# Fitting a nanobody to a DUF402 protein from Anaerolineales

This site mixes charged side chains with aromatic and aliphatic ones, and much of it lies on loops. A binder has to cover the greasy parts without stripping water from polar groups and leaving them unpaired. The target was a DUF402 domain-containing protein from an Anaerolineales bacterium, and the binder was a 122-residue nanobody. All structures and binding effects here are computed estimates that only experiments could confirm.

Target sequence: MRPRATAQSWRIKPMPAQTHALLIAGTYSSQEMQQIALGFIPVDQQDRWFLYFADGWLHVHRSWTGTCIFQLQLTPAEDGGFQTETLIVNRDPAEYRMTDDEYNVALVSYLIDHLLLNRFAELPLPGKMSDADAARHRQHVMGSKPGGSIRLNIVNGQ

Starting nanobody: QVQLQESGGGLVQAGGSLRLSCAASGRTFSIIAMGWFRQAPGKEREFVAAVFTYDGETYNADSVKGRFTISRDNAKNTVSLQMNSLKPEDTAVYYCAAFSFYILEEDEVDYWGQGTQVTVSS

Predicted starting complex, target first:
């Protein structure tokens, strides 16, 4: 079992004042939440993400700069699992320039599945990329096994 | 991996112009932005300009706004920097940079070119 990440496990920068908040519909089982709560501590320079869970929030950082990209609220559900609530996204253009809500939700879903749950998942790509590899990656996401669909959905975006 | 090759550097008088180019080769499908940093003698490397491959949106450092124009040719995986109204303060080694994420900071750069010298004489 991998070591549990904490705010002191890696270099981090605070979420800046400029943010965007989304209400996100999603659920994780208690077994999945056990893995999510461990977070992810980079092992070498090829690991570009640092994630830790504290006080009901999953904090998502770039490992090389410590830049905070996302904070995802996870709260207990009645069935013994957890549900998502608020996703906070960095909106300081000096720090993070991707402002597409659908893309950012897909990215946080990918990071959880790939890094925390050890599941096959494909990195989301911007909708304007149109080379063969981008088309192939989209096709895999759309037609994959049950874990290949995006599990987190924007509540207010319909 | 990705290799970056700069060209177009040289010596120019103040007020003059130069055009830098950078060609990317290798596994370039992962590149989402390309741009330029520069380093003057005794100074830290600083951001100059970048362009995103997915929408063509450009960003310039304040010190070069209105004078430098970055452009891309995605079919050739090439980015160019048109530098006008050059000043002695623009003298530096100019480095091509490629990004695979949406942060344009030096420490997020995935691939660097070798650099090309630009010298602006007074």

Numbering is sequential along each chain, with no antibody scheme applied. Every mutation was in the binder, and each design was built on and compared with the best design so far.

## 1. Y102P

Y102 in CDR3 packed against target Y96, M98, Y103 and P126 and formed a backbone hydrogen bond with R97. Proline was predicted to weaken binding. It kept that bond but lost target Y103 and P126, probably through its shorter reach, although binder I32 picked up P126.

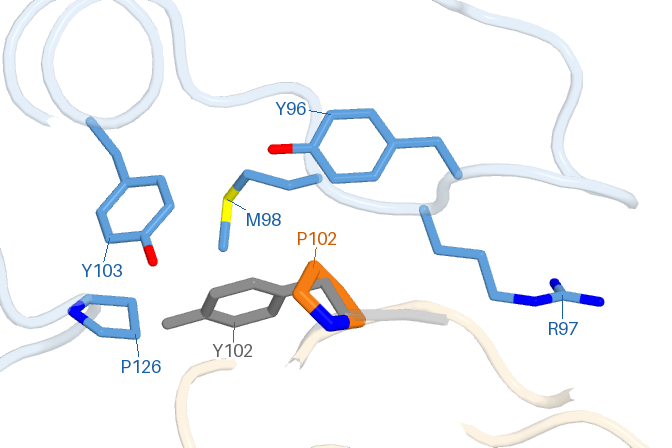
Y102P beside target Y96, R97, M98, Y103 and P126, with the old side chain gray, the new one orange and target residues blue. In every panel, a dashed line is a polar contact in that particular model; the text follows the consensus of the predictions, so the two can differ.

## 2. Y54F/F101Y

Y54 in CDR2 touched target P126, while F101 in CDR3 sat among target W49, R62, I69, Y96 and L107. Predicted affinity fell sharply, and no reliable complex emerged. Burying a new hydroxyl at 101 could be costly, but this pair could not separate the two effects.

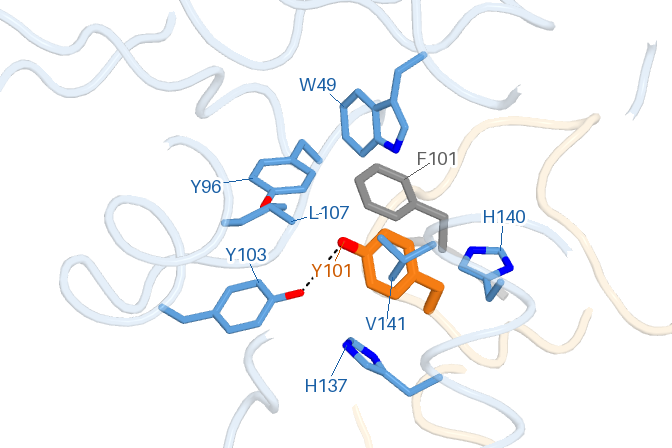
F101Y with target W49, Y96, Y103 and L107.

## 3. L104V

L104 in CDR3 rested against target R97. Valine was predicted to be strongly deleterious, leaving the binding mode uncertain. Perhaps this version of the loop needed leucine's reach.

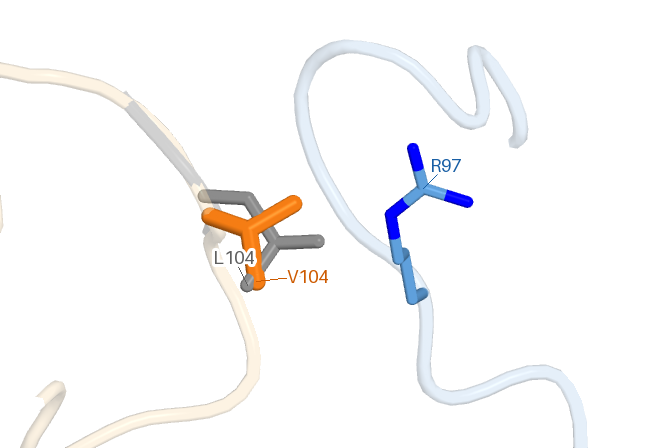
L104V beside target R97.

## 4. D107T

D107 in CDR3 only grazed target W64 and T65. With threonine, predicted binding was much weaker and no dependable pose was found. Such slight contacts do not explain the loss.

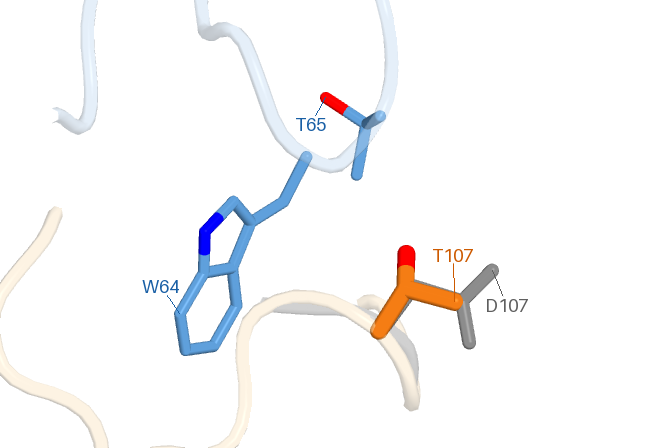
D107T near target W64 and T65.

## 5. I103T

I103 in CDR3 packed against target T67, E95 and Y96. Predicted affinity rose with threonine, making this the best design so far. T103 only brushed target R62, I69, E95 and Y96. Binder E105 gained a hydrogen bond to T67, though it also neared the like-charged E95; binder S30 reached target H140, and F101 lost I69. A smaller, polar residue probably suited these polar surroundings.

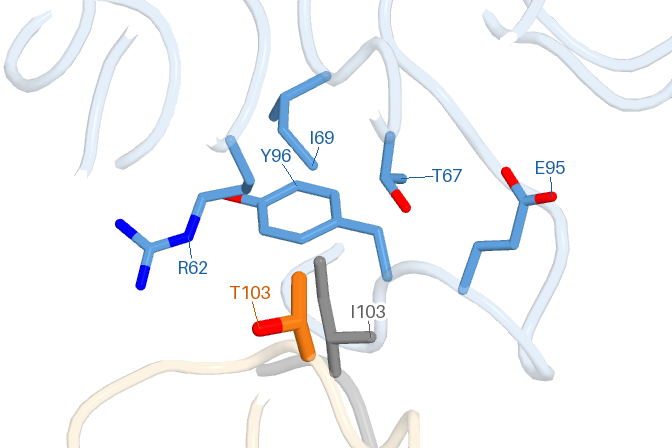
I103T among target R62, T67, I69, E95 and Y96.

## 6. L104R/D107Y

L104 contacted target R97, and D107 lay lightly against target R11, W64 and T65. The pair was predicted to weaken binding greatly, with no trustworthy pose. Arginine may have been repelled by R97, but tyrosine could equally have been responsible.

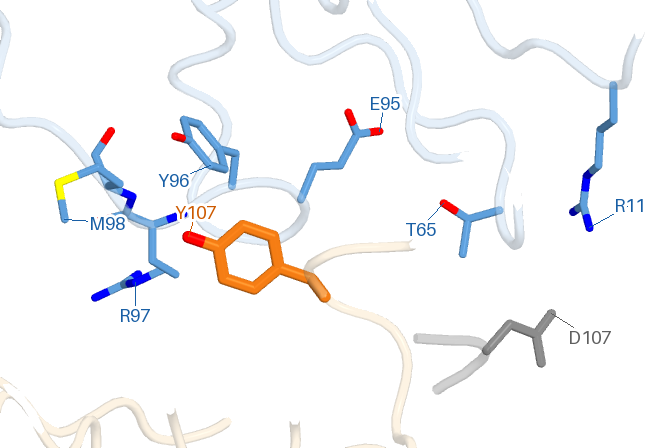
D107Y, laid onto the earlier design's pose, with target R11, T65 and E95 through M98.

## 7. D110E

D110 in CDR3 formed a salt bridge with target R48. Lengthening it was predicted to be deleterious. Glutamate kept the bridge and binder T103 gained packing on Y96, but binder E108 lost its own bridge to R48, and S30 left H140. The extra methylene may have upset how the two acids shared one arginine.

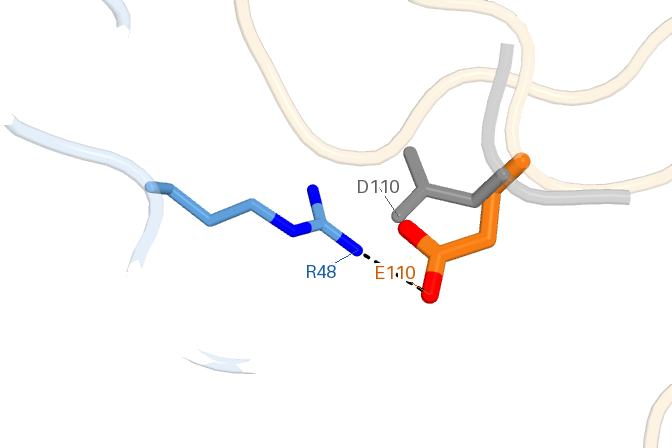
D110E beside target R48.

## 8. Y102W/E105Y

Y102 covered the target patch around Y96 and M98. E105, also in CDR3, bridged to target K13, hydrogen-bonded to T67 and lay against E95. Predicted affinity dropped steeply, and the complex could not be modelled reliably. Added bulk, the lost charge pair, or both may have mattered.

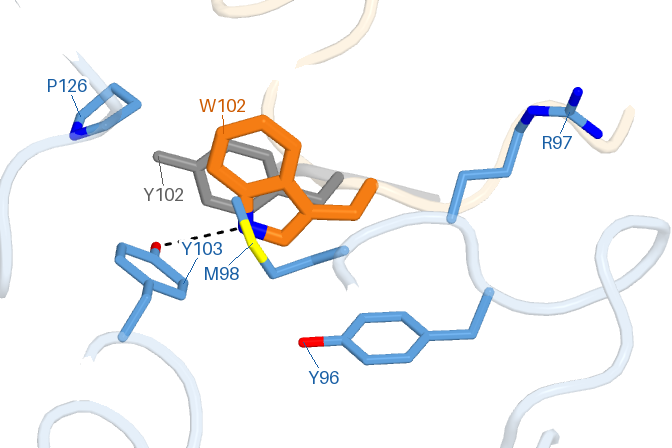
Y102W with target Y96, R97, M98, Y103 and P126.

## 9. F101Y

F101 now packed against target W49, R62, Y96 and L107. Tyrosine alone was predicted to be highly deleterious and gave no credible pose. This largely hydrophobic pocket probably could not accommodate a hydroxyl, which may also account for design 2.

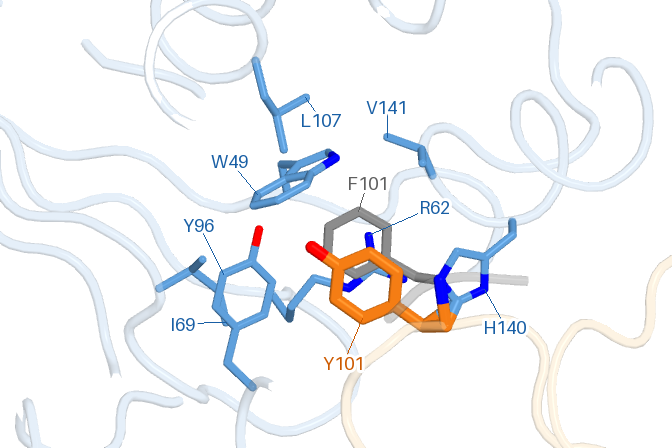
F101Y among target W49, R62, I69, Y96 and L107.

## 10. T103H

T103 made only glancing contact with target R62, I69, E95 and Y96. Predicted binding was weaker with histidine. It packed on target T67 and E95 and hydrogen-bonded to the backbone of A94 and E95. However, the pose shifted, binder E105 lost its bond to T67, and F101 traded target L107 for I69. The ring seemingly made its contacts at its neighbors' expense.

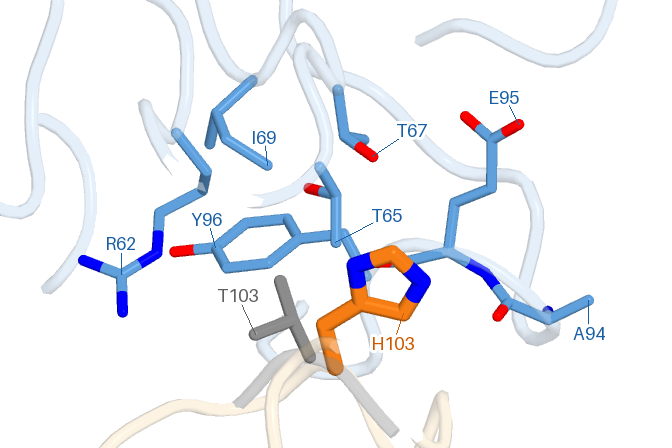
T103H with target R62, T67, I69, A94, E95 and Y96.

## 11. T103R

The same threonine, lying loosely near target R62 and E95, became arginine. Predicted affinity fell drastically, and no convincing pose remained. Although E95 offered an opposite charge, the long side chain probably lacked room and may have been repelled by R62.

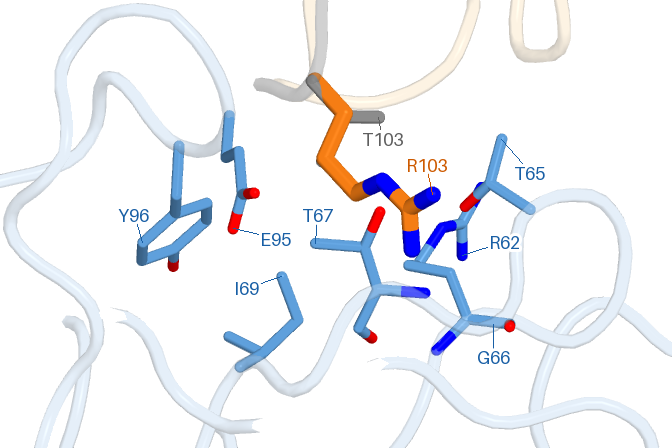
T103R, laid onto the earlier design's pose, near target R62, T67, I69, E95 and Y96.

## 12. D107W

D107 skimmed target R11, W64 and T65. Tryptophan was predicted to weaken binding severely, leaving the pose unresolved. Since small and large replacements both fared badly, aspartate may have contributed through charge or loop shape, though the contacts cannot say.

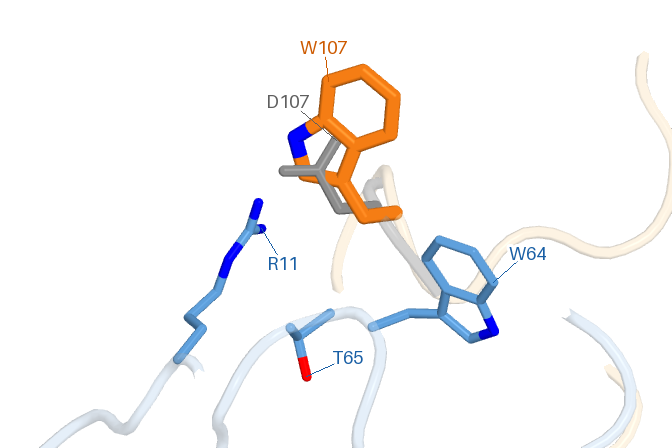
D107W near target R11, W64 and T65.

## 13. F101E

F101 occupied the pocket lined by target W49, R62, Y96 and L107. With glutamate, predicted binding was far weaker and no reliable complex formed. Any attraction to R62 probably could not repay losing the ring and burying a charge.

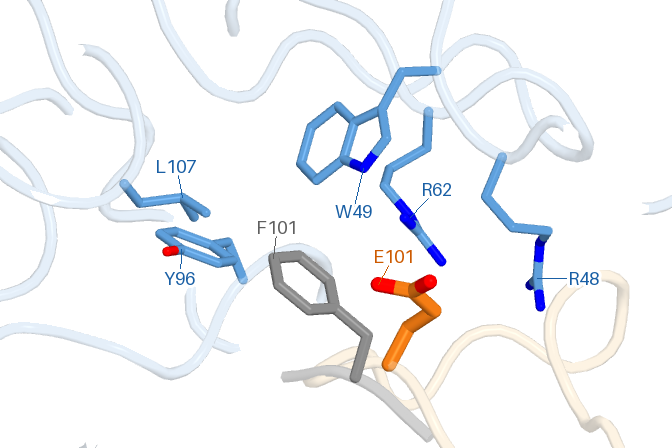
F101E, laid onto the earlier design's pose, with target R48, W49, R62, Y96 and L107.

## 14. E108Y

E108 in CDR3 bridged to target R48 and R62 and hydrogen-bonded to T65. Tyrosine was predicted to be very deleterious, with no settled binding mode. A neutral ring presumably could not replace a carboxylate serving two arginines.

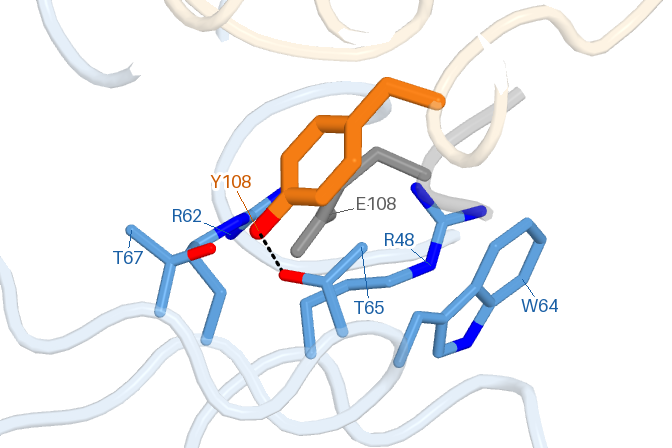
E108Y among target R48, R62, W64, T65 and T67.

## 15. Y54S/F101S

Y54 lay against target P126, M129 and H137, and F101 filled its pocket beside target W49. Predicted affinity plunged, and the pose became unreliable. Removing two rings probably sacrificed much packing, though neither serine was tried alone.

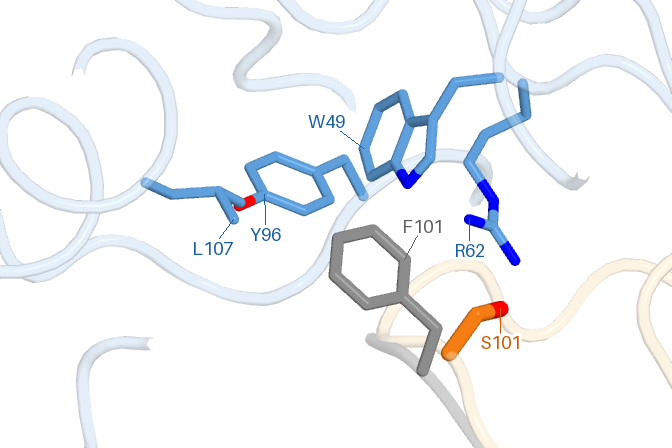
F101S, laid onto the earlier design's pose, with target W49, R62, Y96 and L107.

## 16. S30G/Y102P

S30 in CDR1 touched target H140, while Y102 packed on target Y96, M98, Y103 and P126. Together the mutations were predicted to strengthen binding, and both were carried forward alongside I103T.

The pose shifted, and binder G30 and F29 no longer held H140. P102 retained Y96, M98 and the backbone bond to R97. Binder T103 gained a hydrogen bond to the E95 backbone, Y54 reached M98, and F101 swapped target L107 for I69. Proline had been unfavorable in design 1, so its effect may have depended on T103, G30 or both. Neither new mutation can be credited alone.

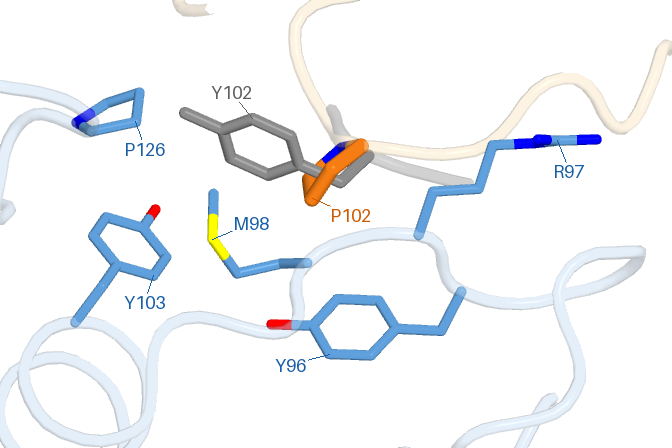
Y102P with target Y96, R97, M98, Y103 and P126.

## 17. L104V

L104 still packed against target R97. On this background valine was predicted to be beneficial, and it was kept. V104 packed on target A94 and formed a backbone hydrogen bond with it. Binder T103 also bonded to the A94 backbone, Y54 bonded to the R97 backbone, and Y59 reached P93.

Valine favors extended backbones, which may have helped the remodelled CDR3 lie along this target loop. The contrast with design 3 suggests that it needed one or more of the intervening mutations.

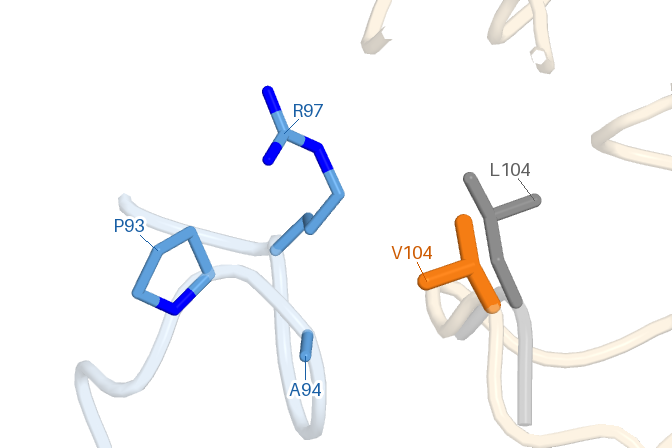
L104V beside target P93, A94 and R97.

## What this target wants from a binder

The best design overall carried S30G/Y102P/I103T/L104V. Its modelled interface was confident, and its predicted binding was far stronger than that of the starting nanobody.

Final nanobody: QVQLQESGGGLVQAGGSLRLSCAASGRTFGIIAMGWFRQAPGKEREFVAAVFTYDGETYNADSVKGRFTISRDNAKNTVSLQMNSLKPEDTAVYYCAAFSFPTVEEDEVDYWGQGTQVTVSS

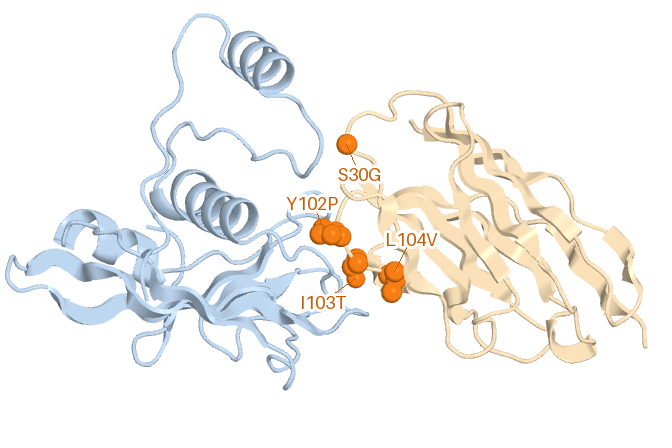
The final complex, with the target pale blue, the binder pale orange and side chains that differ from the start as orange spheres.

The predictions favored phenylalanine at binder position 101, against target W49, R62, I69 and Y96. They also favored an acidic set: E108 for target R48 and R62, the short D110 for R48, and D107 for less clear reasons. Binder E105 paired with target K13, although it was never mutated alone.

Along target A94 to M98, the preferred binder segment was the compact P102, T103 and V104, which hydrogen-bonded to the target backbone. Binder aromatics F52, Y54 and Y59 flanked it, contacting target P93, R97, M98 and P126.

The predictions argued against polar or charged replacements at binder 101, bulky residues at 103, removing the acids at 107 and 108, and lengthening the one at 110. Proline at 102 and valine at 104 were favored only in combination with other mutations, so they are best transferred with T103 and G30.